Designing a minibinder against a terminase small subunit

This site on the terminase small subunit from Nitrosomonadales poses a problem of mixed chemistry. Its helices display a long stretch of nonpolar side chains interspersed with charged and polar ones, so a binder must cover the greasy surface without stranding groups that need water or a partner. The starting design is a 67-residue minibinder with two helices.

Target sequence: MNTETRSKFATRIGKDKSYVTRLDQAGRLVLVGEGRSALVDVEASLKRIEETTGGRDDVAARHAAAKGQQSPKPDETRVSAQTRKEMAQADVAEMERDVMRGKLIDREQVEAALADVVAFARQGVENLPHRVAAQLVGKDFEQVVAILREAISDSMAETHKEASKRLAELVKVEA

Starting binder: MSKILELLEKFKRRYSKFLDDIEEHAKTGGGTPEEYLEKFEEQGSLKEEFFEAVEEELERERERERE

Predicted complex (target, then binder):
Amino acid sequence: MNTETRSKFATRIGKDKSYVTRLDQAGRLVLVGEGRSALVDVEASLKRIEETTGGRDDVAARHAAAKGQQSPKPDETRVSAQTRKEMAQADVAEMERDVMRGKLIDREQVEAALADVVAFARQGVENLPHRVAAQLVGKDFEQVVAILREAISDSMAETHKEASKRLAELVKVEA
Amino acid sequence: MSKILELLEKFKRRYSKFLDDIEEHAKTGGGTPEEYLEKFEEQGSLKEEFFEAVEEELERERERERE
């Protein structure tokens, strides 16, 4: 890893300090450290400049911010390595808490949604005689069978659709 | 005709028990929404069992008509 001051980096690429400052403001420069003592990572900065050439400065700045937390730091042997470990451990703990919180909400909401779907399904089956009574009048044995097969299939399709709707809504809420 | 009505009542009882089992599982702290969707798909087995029994009865009726 090769790091140097902003002034030295400007000299390396054949530009003035103002150009390097504009690269930094656009998110096209890779810096190591914080504040006024930050150094330019030469290899990473050259790569980022090349990758962002072509008028994608706003998109590259957002991608760099998302990726920047994943990039290794040049002072890993002193403070950076310890800080990175602590941040990773905190991130894992936070994710575990969010999963536990989501499971409690899901359980209560799942139970309520299931009670509604079960009530819907039970009513559908109990209503089968009323749904078909007029259709069965004057029908022969084969016609009765066909009418009942269709009515049962329709009732169960309605139940599956209601279950899919109610339970799929819960999955979206978790996000 | 009477046999078909008997089969329908058996199906309704089996389906009611199937629904009771789902509710009981939810009350005891059961699974995820995806798991319950899979349980509801098992209603297809109850539907097919009923259709098979009804088809057998239809075949018996057709055989009596040939005589």

All structures and binding effects here are computed, and none has been tested experimentally. Each mutant is made from the running best and compared with it. Residues numbered above 100 belong to the target, and the rest to the binder.

Would S16Q+E23Y be expected to raise or lower binding relative to the starting design?

Result: Lower it, most likely. On the first helix, Ser16 hydrogen-bonds to target Arg122 and Glu23 forms a salt bridge with it. Gln16 only grazes the arginine, while Tyr23 lies against Glu111, Leu114 and Ala115. That packing apparently cannot repay two lost polar contacts.

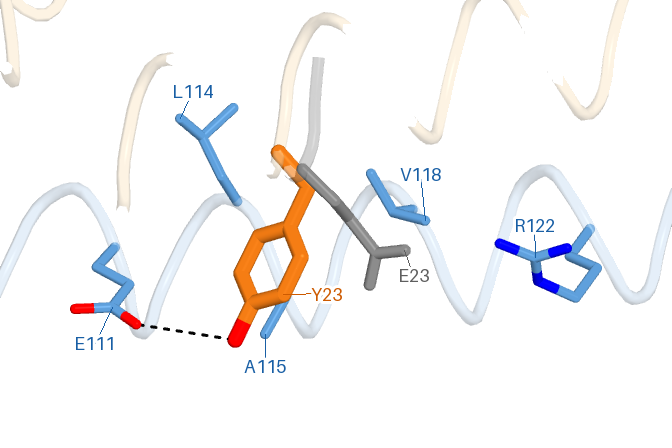
E23Y near Glu111, Leu114, Ala115 and Arg122, with the old side chain gray, the new one orange and target residues blue. These views use one predicted model apiece and draw its polar contacts as dashes; a bond that most other predictions lack is treated as absent in the text.

Is K47L predicted to be a poorer binder than the running best?

Result: Yes, a poorer one. Lys47, on the second helix, rests against target Met156. Leucine might seem a natural partner for methionine, but the mutant has no reliably modeled binding position, leaving the cause uncertain.

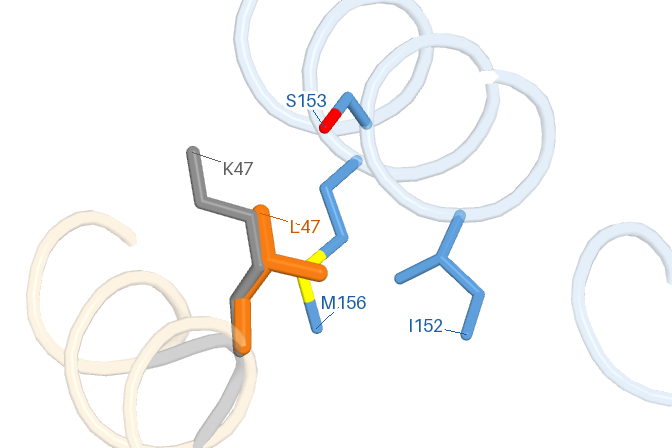
K47L laid onto the earlier pose, beside Ile152, Ser153 and Met156.

Rate G44Y+E55K for predicted binding: helps, hurts, or neutral?

Result: Helps, and both swaps carry forward. Gly44 offers no side chain, whereas Tyr44 packs against Met156. Glu55 only brushes Arg149, and Lys55 makes no lasting contact. Covering the methionine with a ring plausibly explains the gain, though neither swap is tried alone.

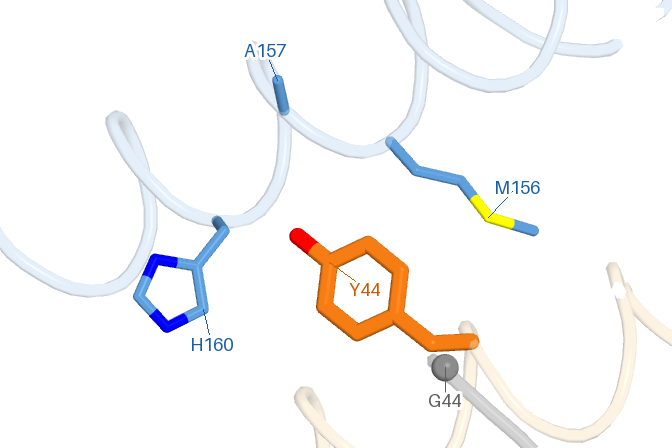
G44Y with Met156, Ala157 and His160.

Does L19W gain or lose predicted affinity, and why?

Result: It loses affinity. Leu19, on the first helix, fits against Val118, Ala121 and Arg122. Tryptophan reaches Val117 and Thr159 but leaves Arg122, which also loses its hydrogen bond from Ser16. The large ring probably disturbs the fit around the arginine.

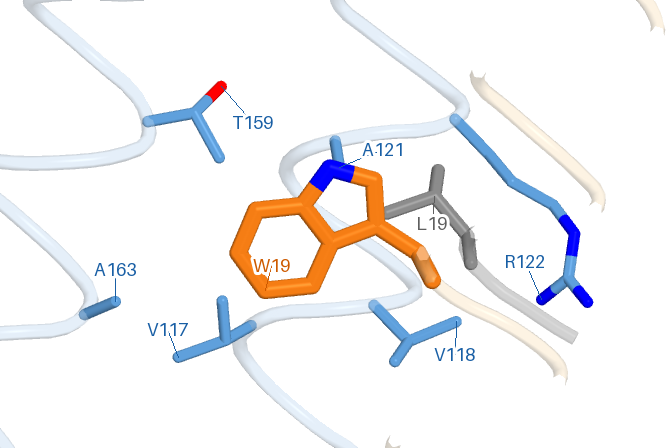
L19W among Val117, Val118, Ala121, Arg122 and Thr159.

Pick the word for the modeled binding of P33M+R62M: stronger or weaker?

Result: Weaker. At the start of the second helix, Pro33 touches Ile105, Leu167 and Val171, and methionine keeps only the first two. At the far end, Met62 gives up the salt bridge from Arg62 to Glu142. Either loss could contribute.

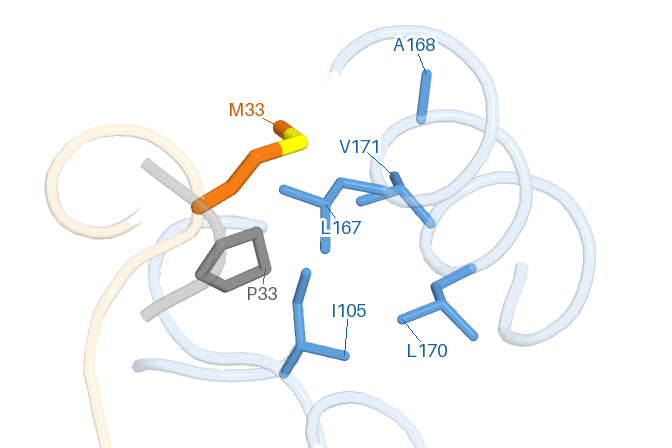
P33M near Ile105, Leu167 and Val171.

Would I4A+K12H be expected to raise or lower binding?

Result: Lower it, most likely. Both swaps lie on the first helix. Ile4 packs against Phe141, while the small Ala4 scarcely reaches Leu136, Val144 and Leu148. His12 keeps the lysine's contact with Val125 and adds Glu126, but Ser16 loses its bond to Arg122. Reduced nonpolar coverage may be part of the cost.

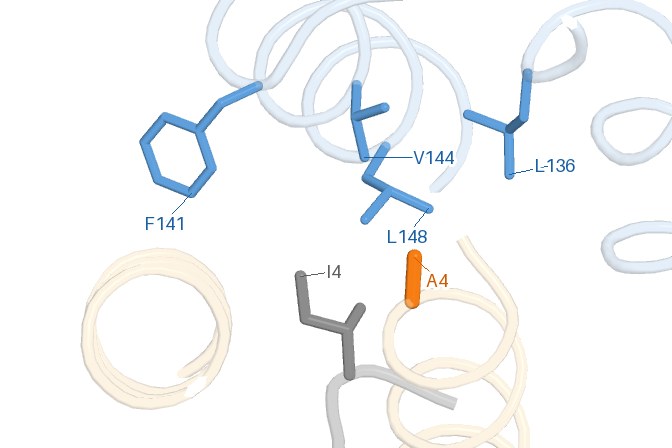
I4A with Leu136, Phe141, Val144 and Leu148.

Is K47M predicted to bind more poorly than the running best?

Result: Yes, far more poorly. In the running best, Lys47 lays its stem against Ile152 and Met156 and hydrogen-bonds to Ser153, despite the like charge of nearby Arg149. The methionine mutant cannot be placed with confidence. Both leucine and methionine lack a polar tip, suggesting that it matters here.

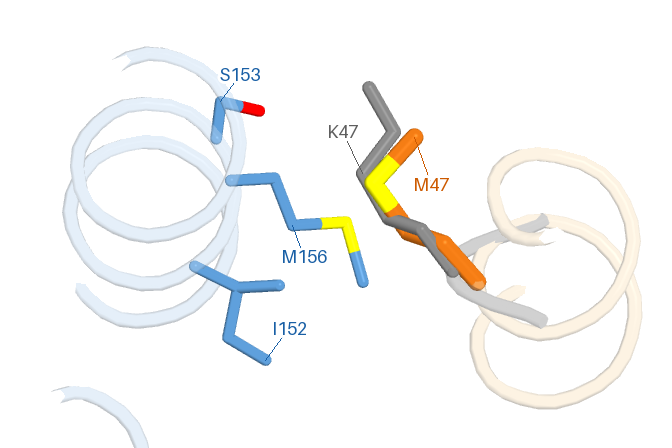
K47M laid onto the earlier pose, beside Ile152, Ser153 and Met156.

Rate M1L+G31V for predicted binding: helps, hurts, or neutral?

Result: Hurts greatly. Residue 1 touches Val144 either way, and loop residue 31 remains at the fringe of Val110. Ala26 loses contact with Leu114, but so small a change does not explain the drop. Valine may strain a loop that needs glycine's flexibility.

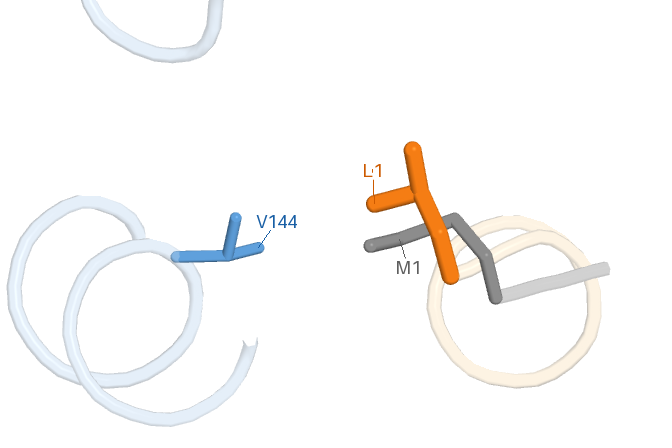
M1L beside Val144.

Does I4V+Q43S gain or lose predicted affinity, and why?

Result: It loses affinity. Val4 retains the contact with Phe141. Gln43, on the second helix, packs against Met156 and hydrogen-bonds to its backbone, whereas serine hardly reaches it. The Lys47 bond to Ser153 and the Glu48 salt bridge to Arg149 also vanish, so shortening residue 43 may unsettle its neighbors.

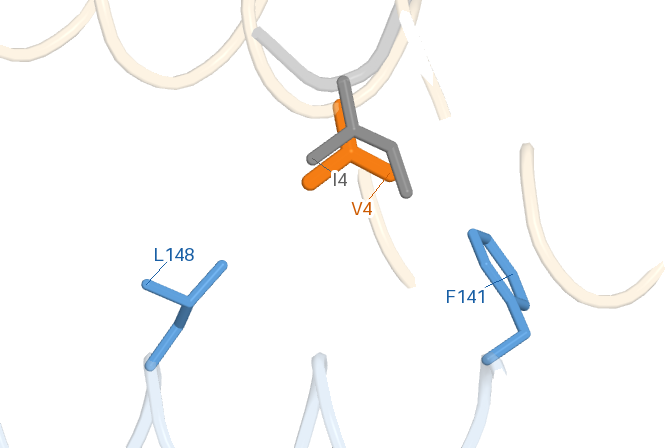
I4V with Phe141 and Leu148.

Pick the word for the modeled binding of E23L+Q43K+K47Q: stronger or weaker?

Result: Weaker. Residue 23 shifts from Val118 to Leu114 and Ala115. Lys43 trades the backbone bond at Met156 for a hydrogen bond to His160. Gln47 preserves the lysine's packing and its bond to Ser153, while Glu48 loses its salt bridge. Keeping a polar tip at 47 does not offset whatever this combination costs.

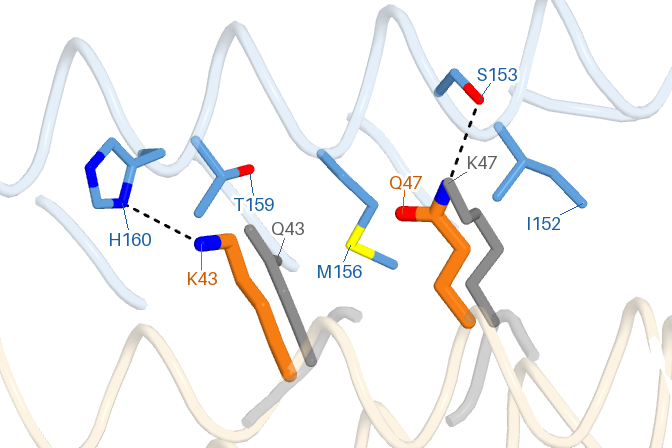
K47Q+Q43K with Ile152, Ser153, Met156, Thr159 and His160.

Would F51I be expected to raise or lower binding?

Result: Raise it, most likely, so Ile51 carries forward. Phe51, on the second helix, touches Val145, Leu148, Arg149 and Ile152. Isoleucine keeps only Leu148 and Arg149, but binder residues Phe50 and Val54 now reach Leu148 too. The smaller side chain seems to let the helix settle more snugly.

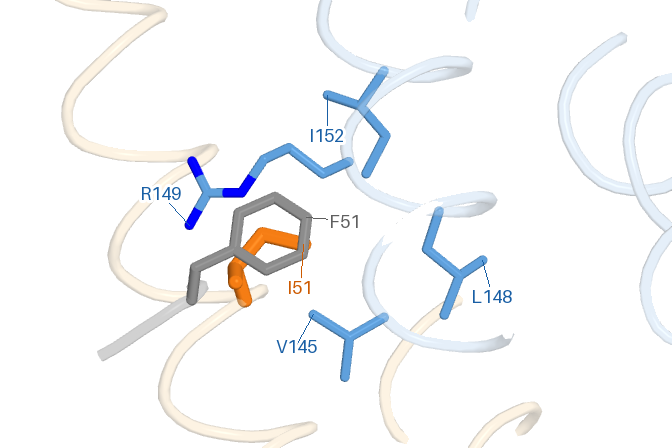
F51I among Val145, Leu148, Arg149 and Ile152.

Is E41D predicted to be a poorer binder than the running best?

Result: No, about equivalent, and the running best stands. Glu41, on the second helix, packs against His160 and hydrogen-bonds to it. The shorter aspartate drops the packing but keeps the bond, which appears sufficient.

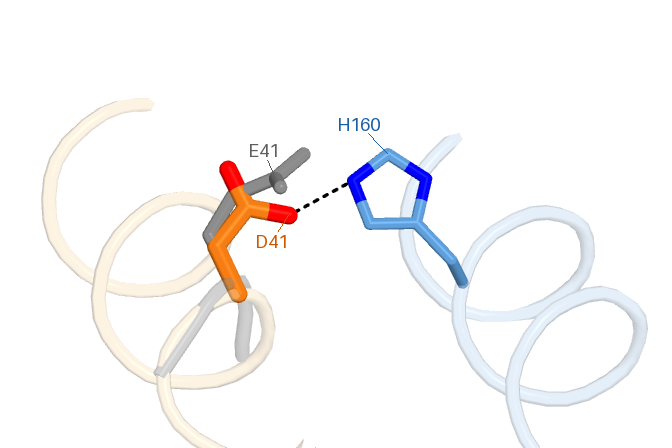
E41D beside His160.

Rate L5F+E41D+E65M for predicted binding: helps, hurts, or neutral?

Result: Helps, and all three swaps carry forward. Leu5, early in the first helix, has no stable contact, whereas Phe5 covers Pro129, Ala133 and Leu136. Asp41 keeps the His160 bond, and Met65 loses the glutamate's faint touch on Phe141. Since E41D alone is neutral, the new aromatic packing is the likeliest cause, although its effect is not separated from that of E65M.

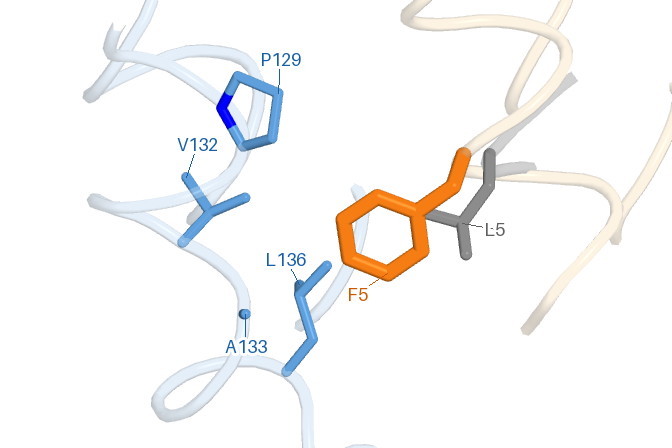
L5F with Pro129, Val132, Ala133 and Leu136.

Does E23D+K27E+K47P gain or lose predicted affinity, and why?

Result: It loses affinity. Asp23 still touches Val118 but loses the Arg122 salt bridge. Residue 27 exchanges packing on Glu111 for a backbone hydrogen bond with Arg107. Pro47 retains Ile152 and Met156 but cannot bond to Ser153, and proline tends to distort helices. Any of these could share the blame.

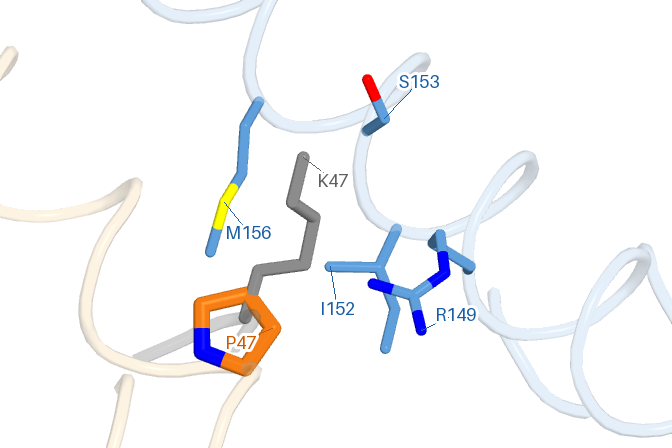
K47P with Arg149, Ile152, Ser153 and Met156.

Pick the word for the modeled binding of L19R+D20E+V54A: stronger or weaker?

Result: Much weaker, with no dependable binding position. In the running best, Leu19 packs against Val118, Ala121 and Arg122, Asp20 pairs with Arg122, and Val54 touches Leu148. Arg19 would put a positive charge on nonpolar surface beside another arginine, a plausible problem, though the other swaps may contribute.

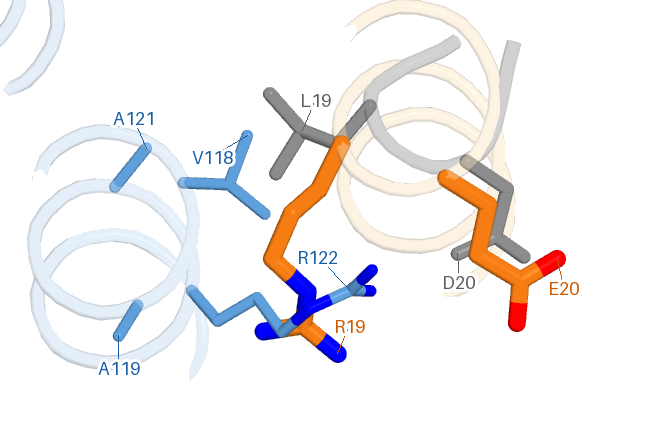
L19R+D20E laid onto the earlier pose, near Val118, Ala121 and Arg122.

Would K27R be expected to raise or lower binding?

Result: Neither; binding is likely about unchanged, and Lys27 stays. The lysine, late in the first helix, lies against Glu111, while arginine only skims Arg107 and Glu111. This edge position seems to accept either positive side chain.

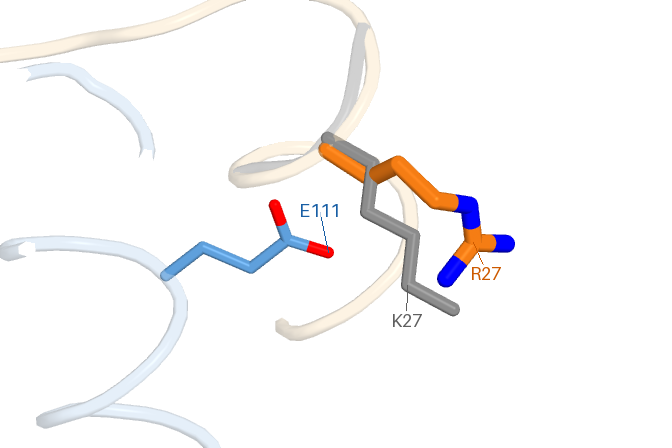
K27R beside Glu111, with the old binder laid onto the new pose.

The best design overall carries L5F+E41D+G44Y+F51I+E55K+E65M. It has a confidently modeled interface and is predicted to bind far better than the start.

Final binder: MSKIFELLEKFKRRYSKFLDDIEEHAKTGGGTPEEYLEKFDEQYSLKEEFIEAVKEELERERERMRE

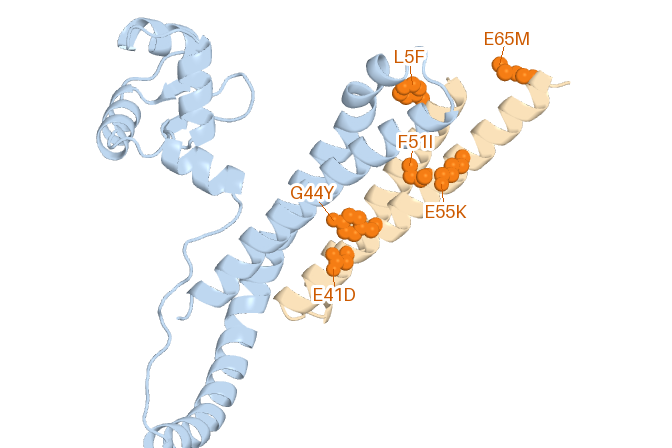
The final complex, with the target pale blue, the binder pale orange and side chains that differ from the start as orange spheres.

For this target, the predictions favor nonpolar side chains sized to their sites: leucine at binder position 19 against Val118 and Ala121, isoleucine at 51 against Leu148, and, on evidence from combined swaps, aromatic rings at 5 near Pro129 and at 44 over Met156. Phe11, Tyr15, Tyr36, Leu37, Phe40 and Phe50 supply further packing but are never varied.

The predictions also favor keeping the polar partners: Ser16, Asp20 and Glu23 around target Arg122, Gln43 at the Met156 backbone, Lys47 at Ser153, and either acidic residue at 41 for His160. They argue against nonpolar replacements at 47, extra bulk at 19 or 51, and, less certainly, a positive charge at 19 or changes to Met1 and the loop's Gly31.